# A nanobody against an actinomycete sulfurtransferase

The binder covered a surface of the sulfurtransferase from Actinomycetes bacterium where two short helical stretches met several loops, mixing aromatic side chains, charged groups and exposed backbone. All structures and binding outcomes described here came from computation, not experiment.

Target sequence: MTGEELAGRIEQGTVTVLDVRSRDEFSGEAGYPCDPRQGHIPGAAHLEWSDLYAGEGRPHAAGTIRRLLAERGIDAERPIVAYCHSGQRSEFAVVALRSAGLEAENYEGSWHEWSRRDES

Starting nanobody: QVQLQESGGGLVQAGGSLRLTCALSERSLKIFAMGWFRQPPGKEREFVASLIWVLGRTHYTDSVKGRFTISRDNAENTLYLQMNSLKTEDTAVYYCAAREGEGVYEEEYYDYWGQGTQVTVSS

Predicted complex (target, then binder):
């Protein structure tokens, strides 16, 4: 999925955007120095990718994943588009979300690409 | 606080083997990947190998493929670098590193570093 495609879906309200970075990256208090801006995609929900895993390489059970999303008010009835800094952490988040039967995609460009877009 | 300590360096003849060990002081659930870098004499530090801690996915620089193997022991909080068929060009200080973020080859994206262990390969 490209950044332009994601921006269009956000405008149309057809996806749930999920930032799976650290809390400090999401708030803009931390981030990669190479990026021109820090923060998160407007409207993104937050759930750190490691919270989706019960152990190394083992996603939580489907019920647990769905409960974690519900507790945070994350709308799982729409397709979830997960992102991180450059798509590596969010790849594993998508694996876990799909294991719970959810429709999920990786925004591979992530914050690295998004933060370089023209400001809108 | 995560601290890394390398061991297993030393003097070895060309064609020989060494196994480097990197002990972590504590396991952080947020460490995403670990890796090995090396600094040859008079040269800049360069990438050798990395392991994505959660899934065991590995990357190697071309010059070590087929000779070096990165691996881990989760029970011991330990990263290994098995170095086989060593060449004099492998002489360097070897550093263990760990990252909570993303990146593979770029040392500036690694958050924690060991102090290094010397590997010397004689002909």
């Amino acid at each position: 999925m490209t950044g332009e495609e994601l921006a269009g879906r956000i405008e149309q309200g057809t996806v749930t955007v999920l930032d799976v970075r650290s809390r400090d990256e999401f708030s803009g208090e931390a981030g990669y120095p190479c990026d021109p801006r820090q923060g998160h995609i407007p409207g993104a929900a937050h759930l750190e990718w490691s919270d989706l895993y019960a152990g190394e390489g083992r996603p939580h059970a489907a019920g647990t994943i769905r409960r974690l999303l519900a507790e945070r008010g994350i709308d799982a009835e729409r397709p979830i588009v997960a992102y991180c800094h450059s798509g590596q952490r969010s790849e594993f988040a998508v694996v876990a979300l799909r294991s719970a039967g959810l429709e999920a995609e990786n925004y591979e460009g992530s914050w690295h690409e998004w933060s370089r877009r023209d400001e809108s | 606080q995560v601290q890394l300590q390398e061991s297993g360096g030393g003097l070895v003849q060309a064609g020989g083997s060494l196994r480097l060990t990197c002990a972590l002081s504590e396991r952080s659930l947020k460490i995403f990947a670990m890796g090995w870098f090396r600094q040859p004499p008079g040269k800049e530090r360069e990438f050798v190998a990395s392991l994505i801690w959660v899934l065991g996915r590995t990357h190697y620089t071309d010059s070590v493929k087929g000779r070096f193997t990165i691996s881990r022991d989760n029970a011991e909080n330990t990263l290994y670098l098995q170095m086989n068929s060593l060449k004099t060009e492998d002489t360097a200080v070897y550093y263990c590193a760990a990252r909570e973020g993303e990146g593979v080859y770029e040392e500036e994206y690694y958050d924690y570093w060991g102090q290094g262990t010397q590997v010397t390969v004689s002909s």

Residues are numbered sequentially along each chain, not by an antibody scheme. The nanobody's three binding loops are CDR1, CDR2 and CDR3. Each trial introduced one mutation into the reference, meaning the best design so far, which was initially the starting nanobody.

## Contacts from each binding loop

In trial 1, the complex with the Val104→Thr variant was predicted to be about as tight as the reference complex. This CDR3 valine had only grazed target Gln88, and threonine found no lasting partner for its hydroxyl. Binder Leu55 picked up contact with target Glu91, but the mutation was not kept.

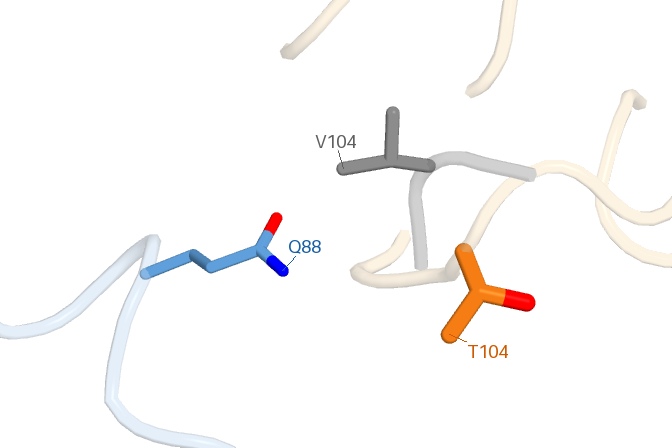
Val104→Thr beside target Gln88, with the old side chain gray, the new one orange and target residues blue. These views use one predicted model apiece and draw its polar contacts as dashes; the text goes by what most predictions agree on, which may be fewer bonds.

In trial 2, Leu55→Ile in CDR2 was expected to bind on par with the reference. Leucine had rested against target Phe92, while isoleucine also reached Trp49 and Tyr53. Binder Gly103 gained a backbone hydrogen bond to target Gln88, but binder Arg27 lost its salt bridge to target Glu56, so gains and losses may have cancelled.

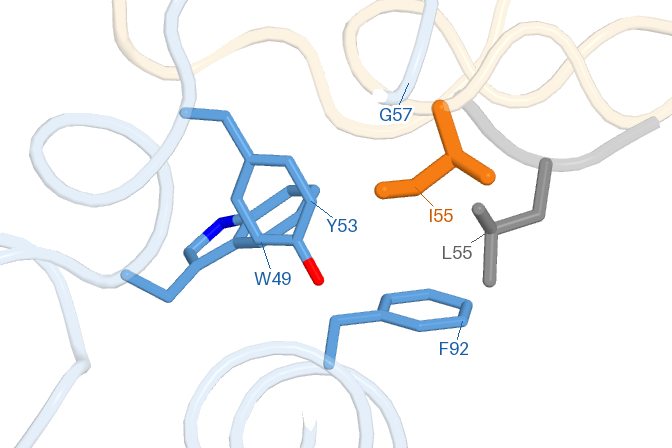
Leu55→Ile with target Trp49, Tyr53, Gly57 and Phe92.

In trial 3, the Arg27→His variant was modelled as holding the target about as well as the reference. Histidine, shorter and mostly uncharged, gave up this CDR1 residue's salt bridge to target Glu56, while binder Val54 gained packing against target Gly57. The bridge seemed dispensable in this design.

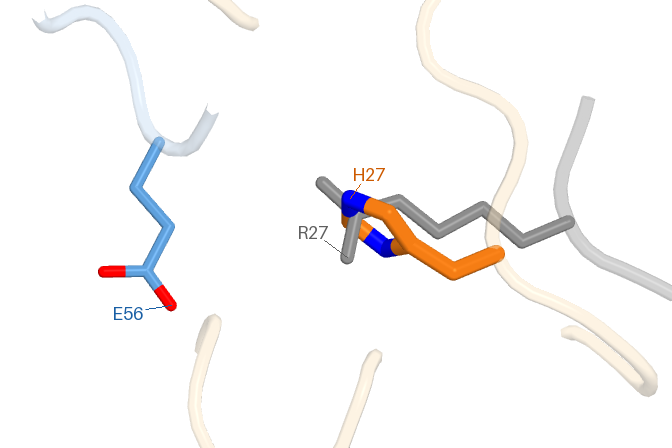
Arg27→His near target Glu56.

## Around target Arg89

In trial 4, Phe32→Tyr gave a complex predicted to be looser than the reference. The CDR1 phenylalanine had nestled among target Trp49, Gln88, Arg89 and Phe92, whereas the variant could not be placed reliably. An added hydroxyl may have been hard to accommodate in such close surroundings.

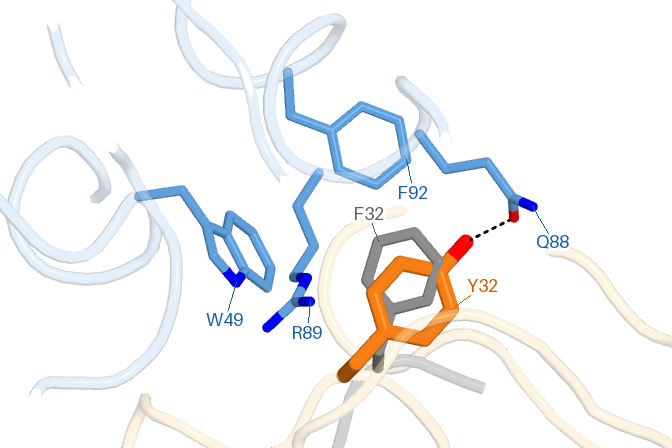
Phe32→Tyr among target Trp49, Gln88, Arg89 and Phe92.

In trial 5, the Gly101→Pro complex was computed to be less tight than the reference. This CDR3 glycine had merely brushed target Tyr32 and Arg89, and the proline variant yielded no trustworthy structure. Proline restricts the backbone, so it may have disturbed the placement of neighbouring binder Glu102.

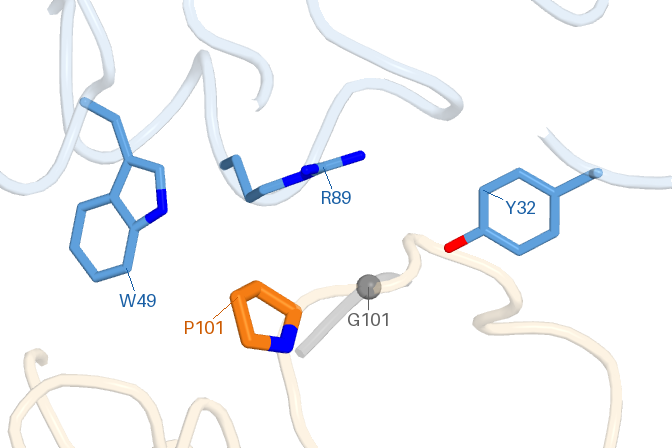
Gly101→Pro with target Tyr32, Trp49 and Arg89.

In trial 6, Glu102→Leu was expected to bind more weakly than the reference. The CDR3 glutamate had lain against target Cys84, His85, Ser86, Gln88 and Arg89. It hydrogen-bonded to the backbone from His85 through Arg89 and to the Ser86 side chain, and formed a salt bridge with Arg89. Leucine offers neither charge nor side-chain hydrogen bonds, which probably explained why no convincing arrangement emerged.

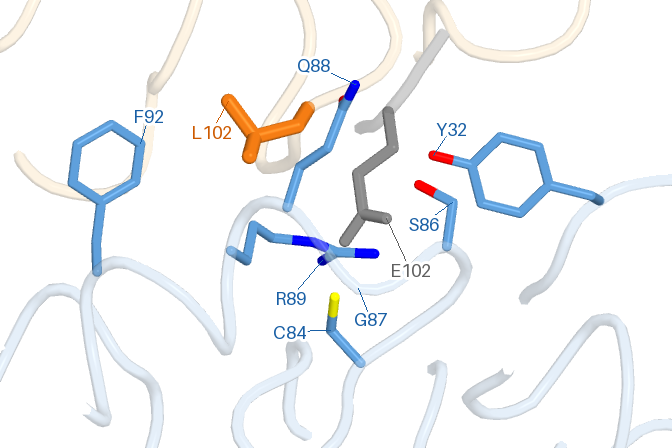
Glu102→Leu with target Tyr32, Cys84, Ser86, Gly87, Gln88, Arg89 and Phe92.

## The CDR2 and CDR3 flanks

In trial 7, the Trp53→Ser variant was predicted to bind as well as the reference. The large CDR2 ring had only skimmed target Glu56, and serine made no consistent contact, so there was apparently little to lose. Elsewhere, binder Arg99 gained a hydrogen bond to target Tyr32.

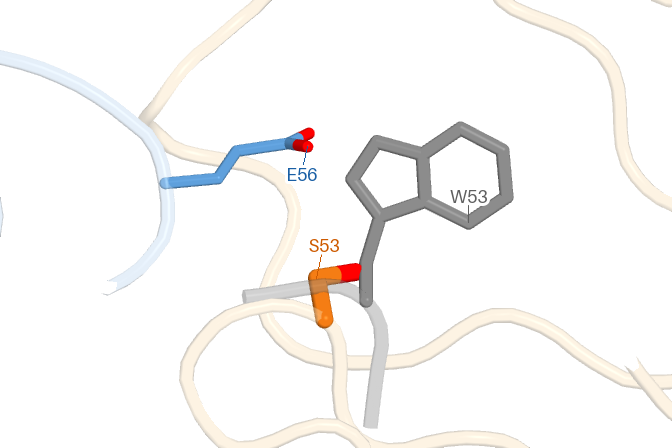
Trp53→Ser near target Glu56.

In trial 8, the complex bearing Arg57→Asn was modelled as much the same in strength as the reference. Neutral asparagine abandoned this CDR2 residue's salt bridge to target Glu91. Binder Phe32 also left target Trp49, while binder Gly103 gained its backbone hydrogen bond to target Gln88. Exposed salt bridges compete with water, which may be why this one mattered little.

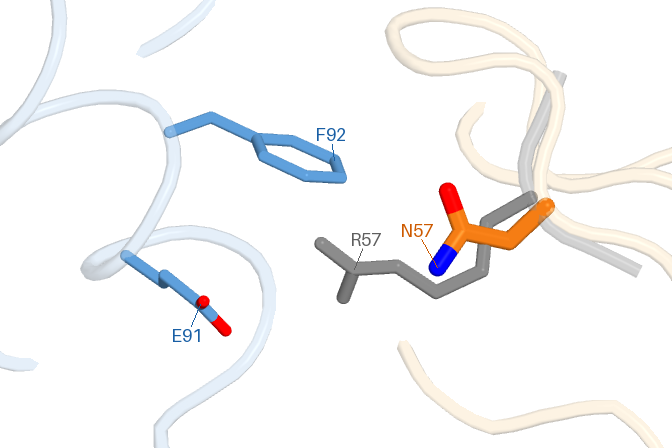
Arg57→Asn with target Glu91 and Phe92.

In trial 9, the Tyr109→Val complex was predicted to be less tight than the reference. The CDR3 tyrosine had leaned on target Tyr32, and the valine variant had no dependable placement. Valine was presumably too short to replace the contact between the rings.

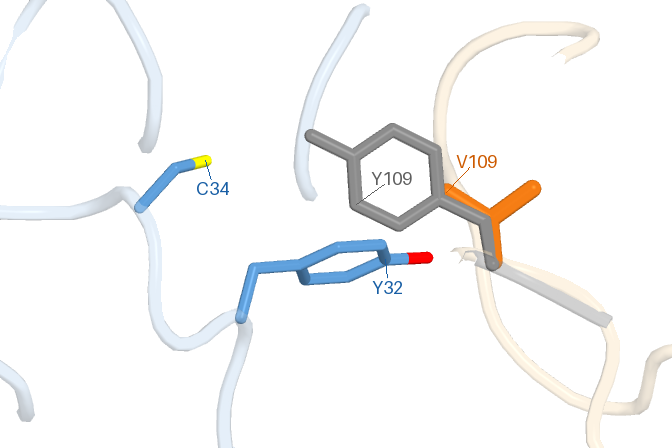
Tyr109→Val, laid onto the earlier design's pose, with target Tyr32 and Cys34.

In trial 10, Leu55→Phe was expected to match the reference in binding. The ring kept leucine's contact with target Phe92 and added Glu91 and Val95. However, binder Phe32 lost touch with target Trp49, and binder Tyr109 with target Tyr32. The starting nanobody still served as the reference.

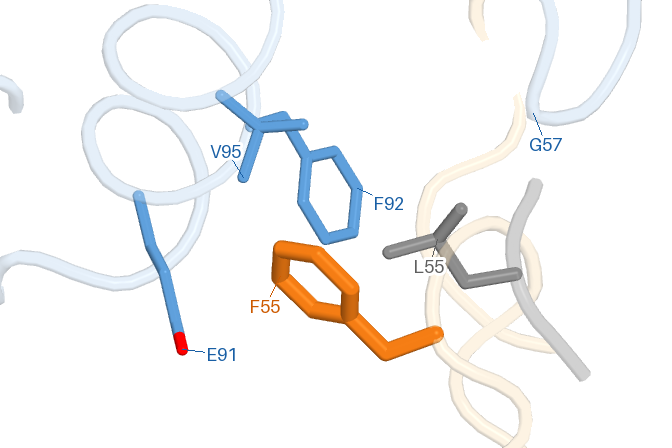
Leu55→Phe with target Gly57, Glu91, Phe92 and Val95.

In trial 11, the Leu55→Asp variant was predicted to bind far more tightly than the reference. Aspartate simply lay against target Phe92, as leucine had, so the contacts did not explain the gain. With isoleucine and phenylalanine bringing no benefit, hydrophobic bulk was apparently not what this position needed. Asp55 was carried forward.

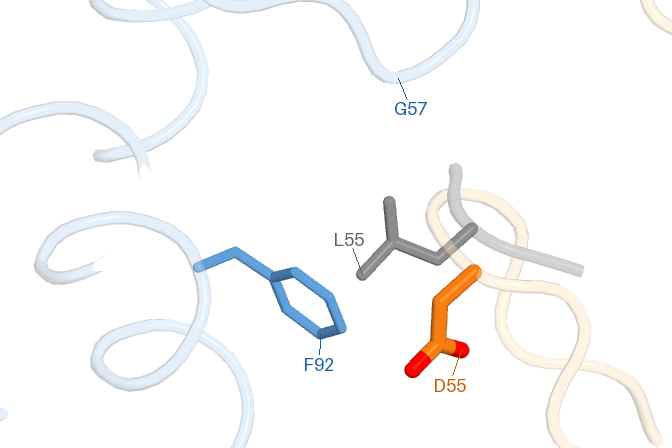
Leu55→Asp with target Gly57 and Phe92.

## The target's Cys84–Arg89 segment

In trial 12, Glu102→Ser gave a complex predicted to be far looser than the new reference. Glutamate had been hydrogen-bonding to target Ser86, Gln88 and Arg89 and pairing with the charge of Arg89, but the serine variant could not be positioned with any confidence. Polarity alone seemed insufficient, since a short, neutral hydroxyl cannot do a carboxylate's work.

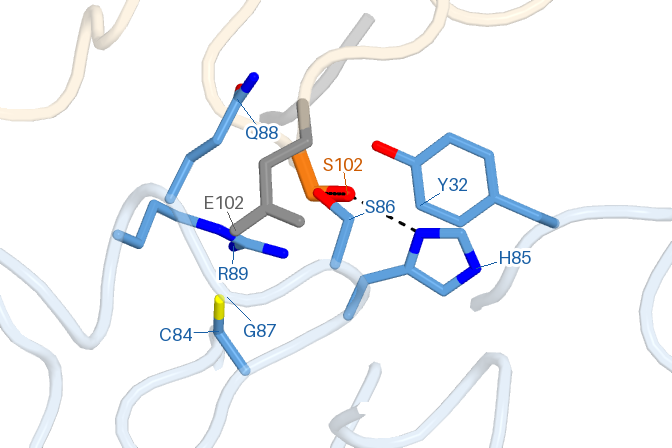
Glu102→Ser with target Tyr32 and Cys84 through Arg89.

In trial 13, the Glu102→Asp complex was computed to be tighter than the reference. Aspartate preserved the packing, the hydrogen bonds to target Tyr32 and Ser86, and the Arg89 salt bridge. It also restored hydrogen bonds to the backbone of target His85 and Gly87, which glutamate had lacked in the Asp55 design, and binder Gly103 bonded to target Gln88. The shorter side chain probably seated the same charge more snugly against the backbone amides. Asp102 joined Asp55 in the reference.

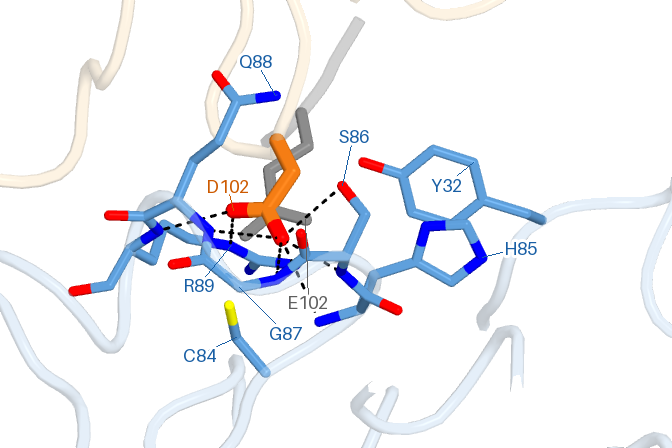
Glu102→Asp with target Tyr32 and Cys84 through Arg89.

## Around target Trp49 and Glu56

In trial 14, Val54→Pro was expected to bind more strongly than the reference. Both residues packed against target Trp49 and Phe92 from CDR2, and the new contacts appeared in CDR1. Binder Arg27 regained its salt bridge to target Glu56, and binder Leu29 settled onto target Gly55 and Glu56. Proline may have stiffened CDR2 in a shape that helped the adjacent loop approach. Pro54 was kept alongside both aspartates.

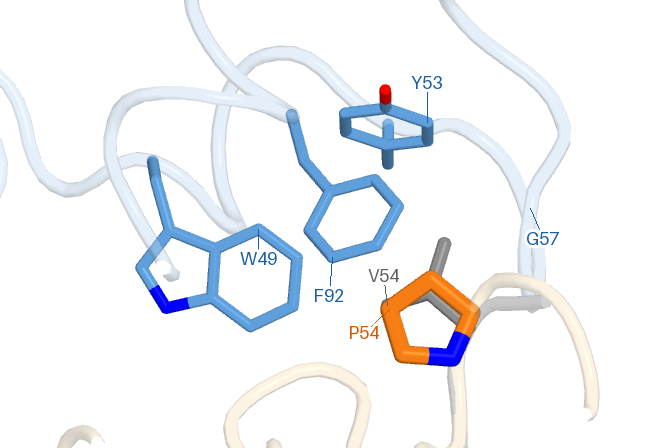
Val54→Pro with target Trp49, Tyr53, Gly57 and Phe92.

In trial 15, the Leu29→Phe variant was predicted to bind less tightly than the reference. The ring kept leucine's contacts with target Gly55 and Glu56 and added Ala54. Touching more of the target did not help, and the contacts alone did not reveal why.

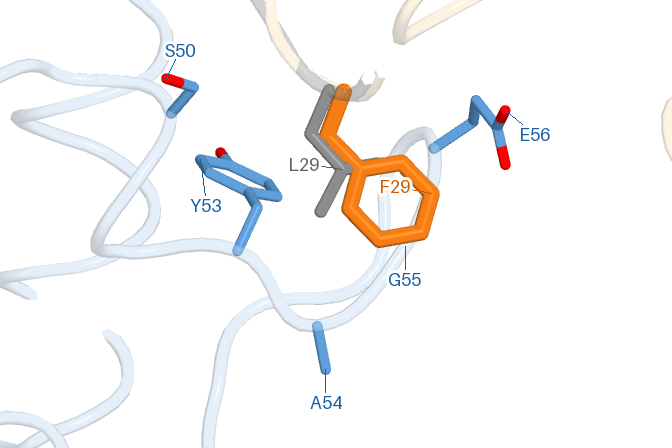
Leu29→Phe with target Ser50 and Tyr53 through Glu56.

In trial 16, the complex bearing Arg27→Tyr was modelled as looser than the reference. Tyrosine replaced the salt bridge with only a glancing touch on target Gly55 and Glu56. Binder Leu29 lost its packing on both, although binder Phe32 regained target Trp49. Because histidine had removed the bridge harmlessly in the starting design, the cost here may have come from dislodging Leu29.

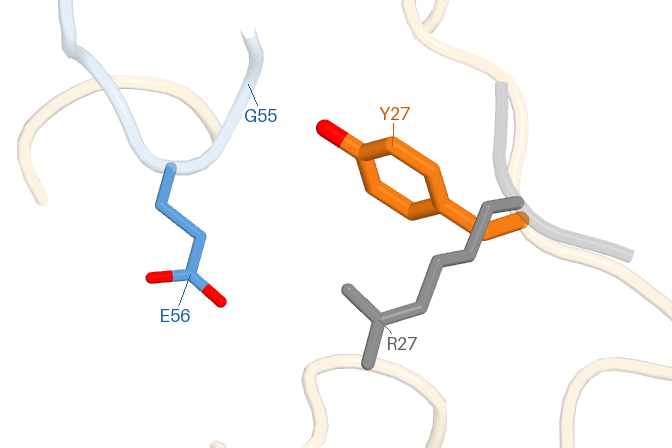
Arg27→Tyr beside target Gly55 and Glu56.

In trial 17, the Phe32→Trp complex was predicted to be less tight than the reference. Tryptophan retained packing on target Gln88, Arg89 and Phe92, reached Trp49 and hydrogen-bonded to Gln88. But binder Ile52 lost contact with target Phe92, binder Arg57 lost its bridge to target Glu91, and binder Arg27 came near the like-charged target Arg58. As with tyrosine, a larger side chain seemed to fit poorly, here perhaps by displacing its neighbours.

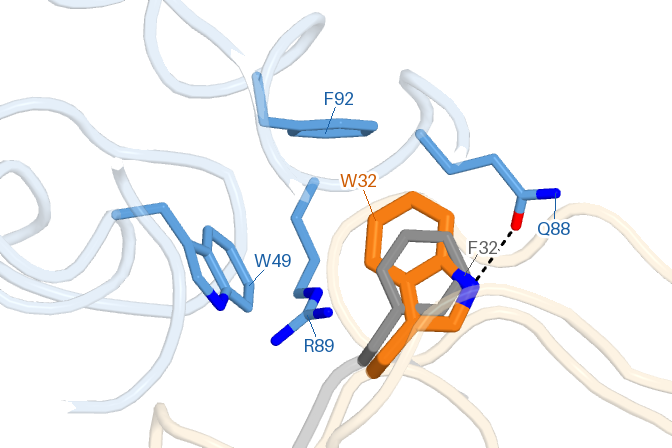
Phe32→Trp among target Trp49, Gln88, Arg89 and Phe92.

In trial 18, Leu29→Ile was expected to bind far more weakly than the reference. Leucine had lain on target Gly55 and Glu56, while the isoleucine variant gave no reliable arrangement. Isoleucine is the same size but branches nearer the backbone. Together with the phenylalanine result, this suggested that shape mattered more here than hydrophobicity alone.

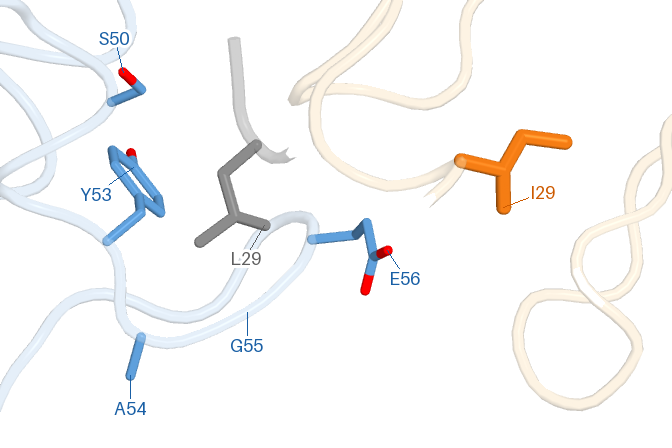
Leu29→Ile, laid onto the earlier design's pose, with target Ser50 and Tyr53 through Glu56.

## The interface as a whole

The best design carried Val54→Pro/Leu55→Asp/Glu102→Asp. Its interface was modelled with confidence, and it was predicted to bind far more tightly than the starting nanobody.

Final nanobody: QVQLQESGGGLVQAGGSLRLTCALSERSLKIFAMGWFRQPPGKEREFVASLIWPDGRTHYTDSVKGRFTISRDNAENTLYLQMNSLKTEDTAVYYCAAREGDGVYEEEYYDYWGQGTQVTVSS

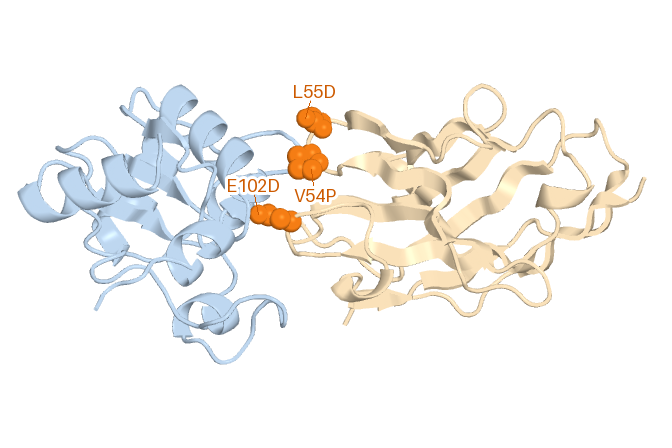
The whole final complex, with the target pale blue, the binder pale orange and the side chains that differ from the start as orange spheres.

The predictions favored a carboxylate at binder position 102, preferably aspartate, to meet the target's His85–Arg89 backbone and the charge of Arg89. Around it, they favored binder Gly101 over proline, Phe32 against target Gln88, Arg89 and Phe92, and the ring of Tyr109 against target Tyr32. In CDR2, they favored Pro54 against target Trp49 and Phe92, followed by Asp55, whose large benefit remained unexplained. Along target Gly55 and Glu56, they favored binder Leu29, with Arg27 preferred to tyrosine.

Binder positions 53, 57 and 104 tolerated the substitutions tried in the starting design. The changes to avoid, by these predictions, were removing the charge at 102, enlarging the ring at 32, shrinking 109 to valine, and exchanging Leu29 for isoleucine or phenylalanine.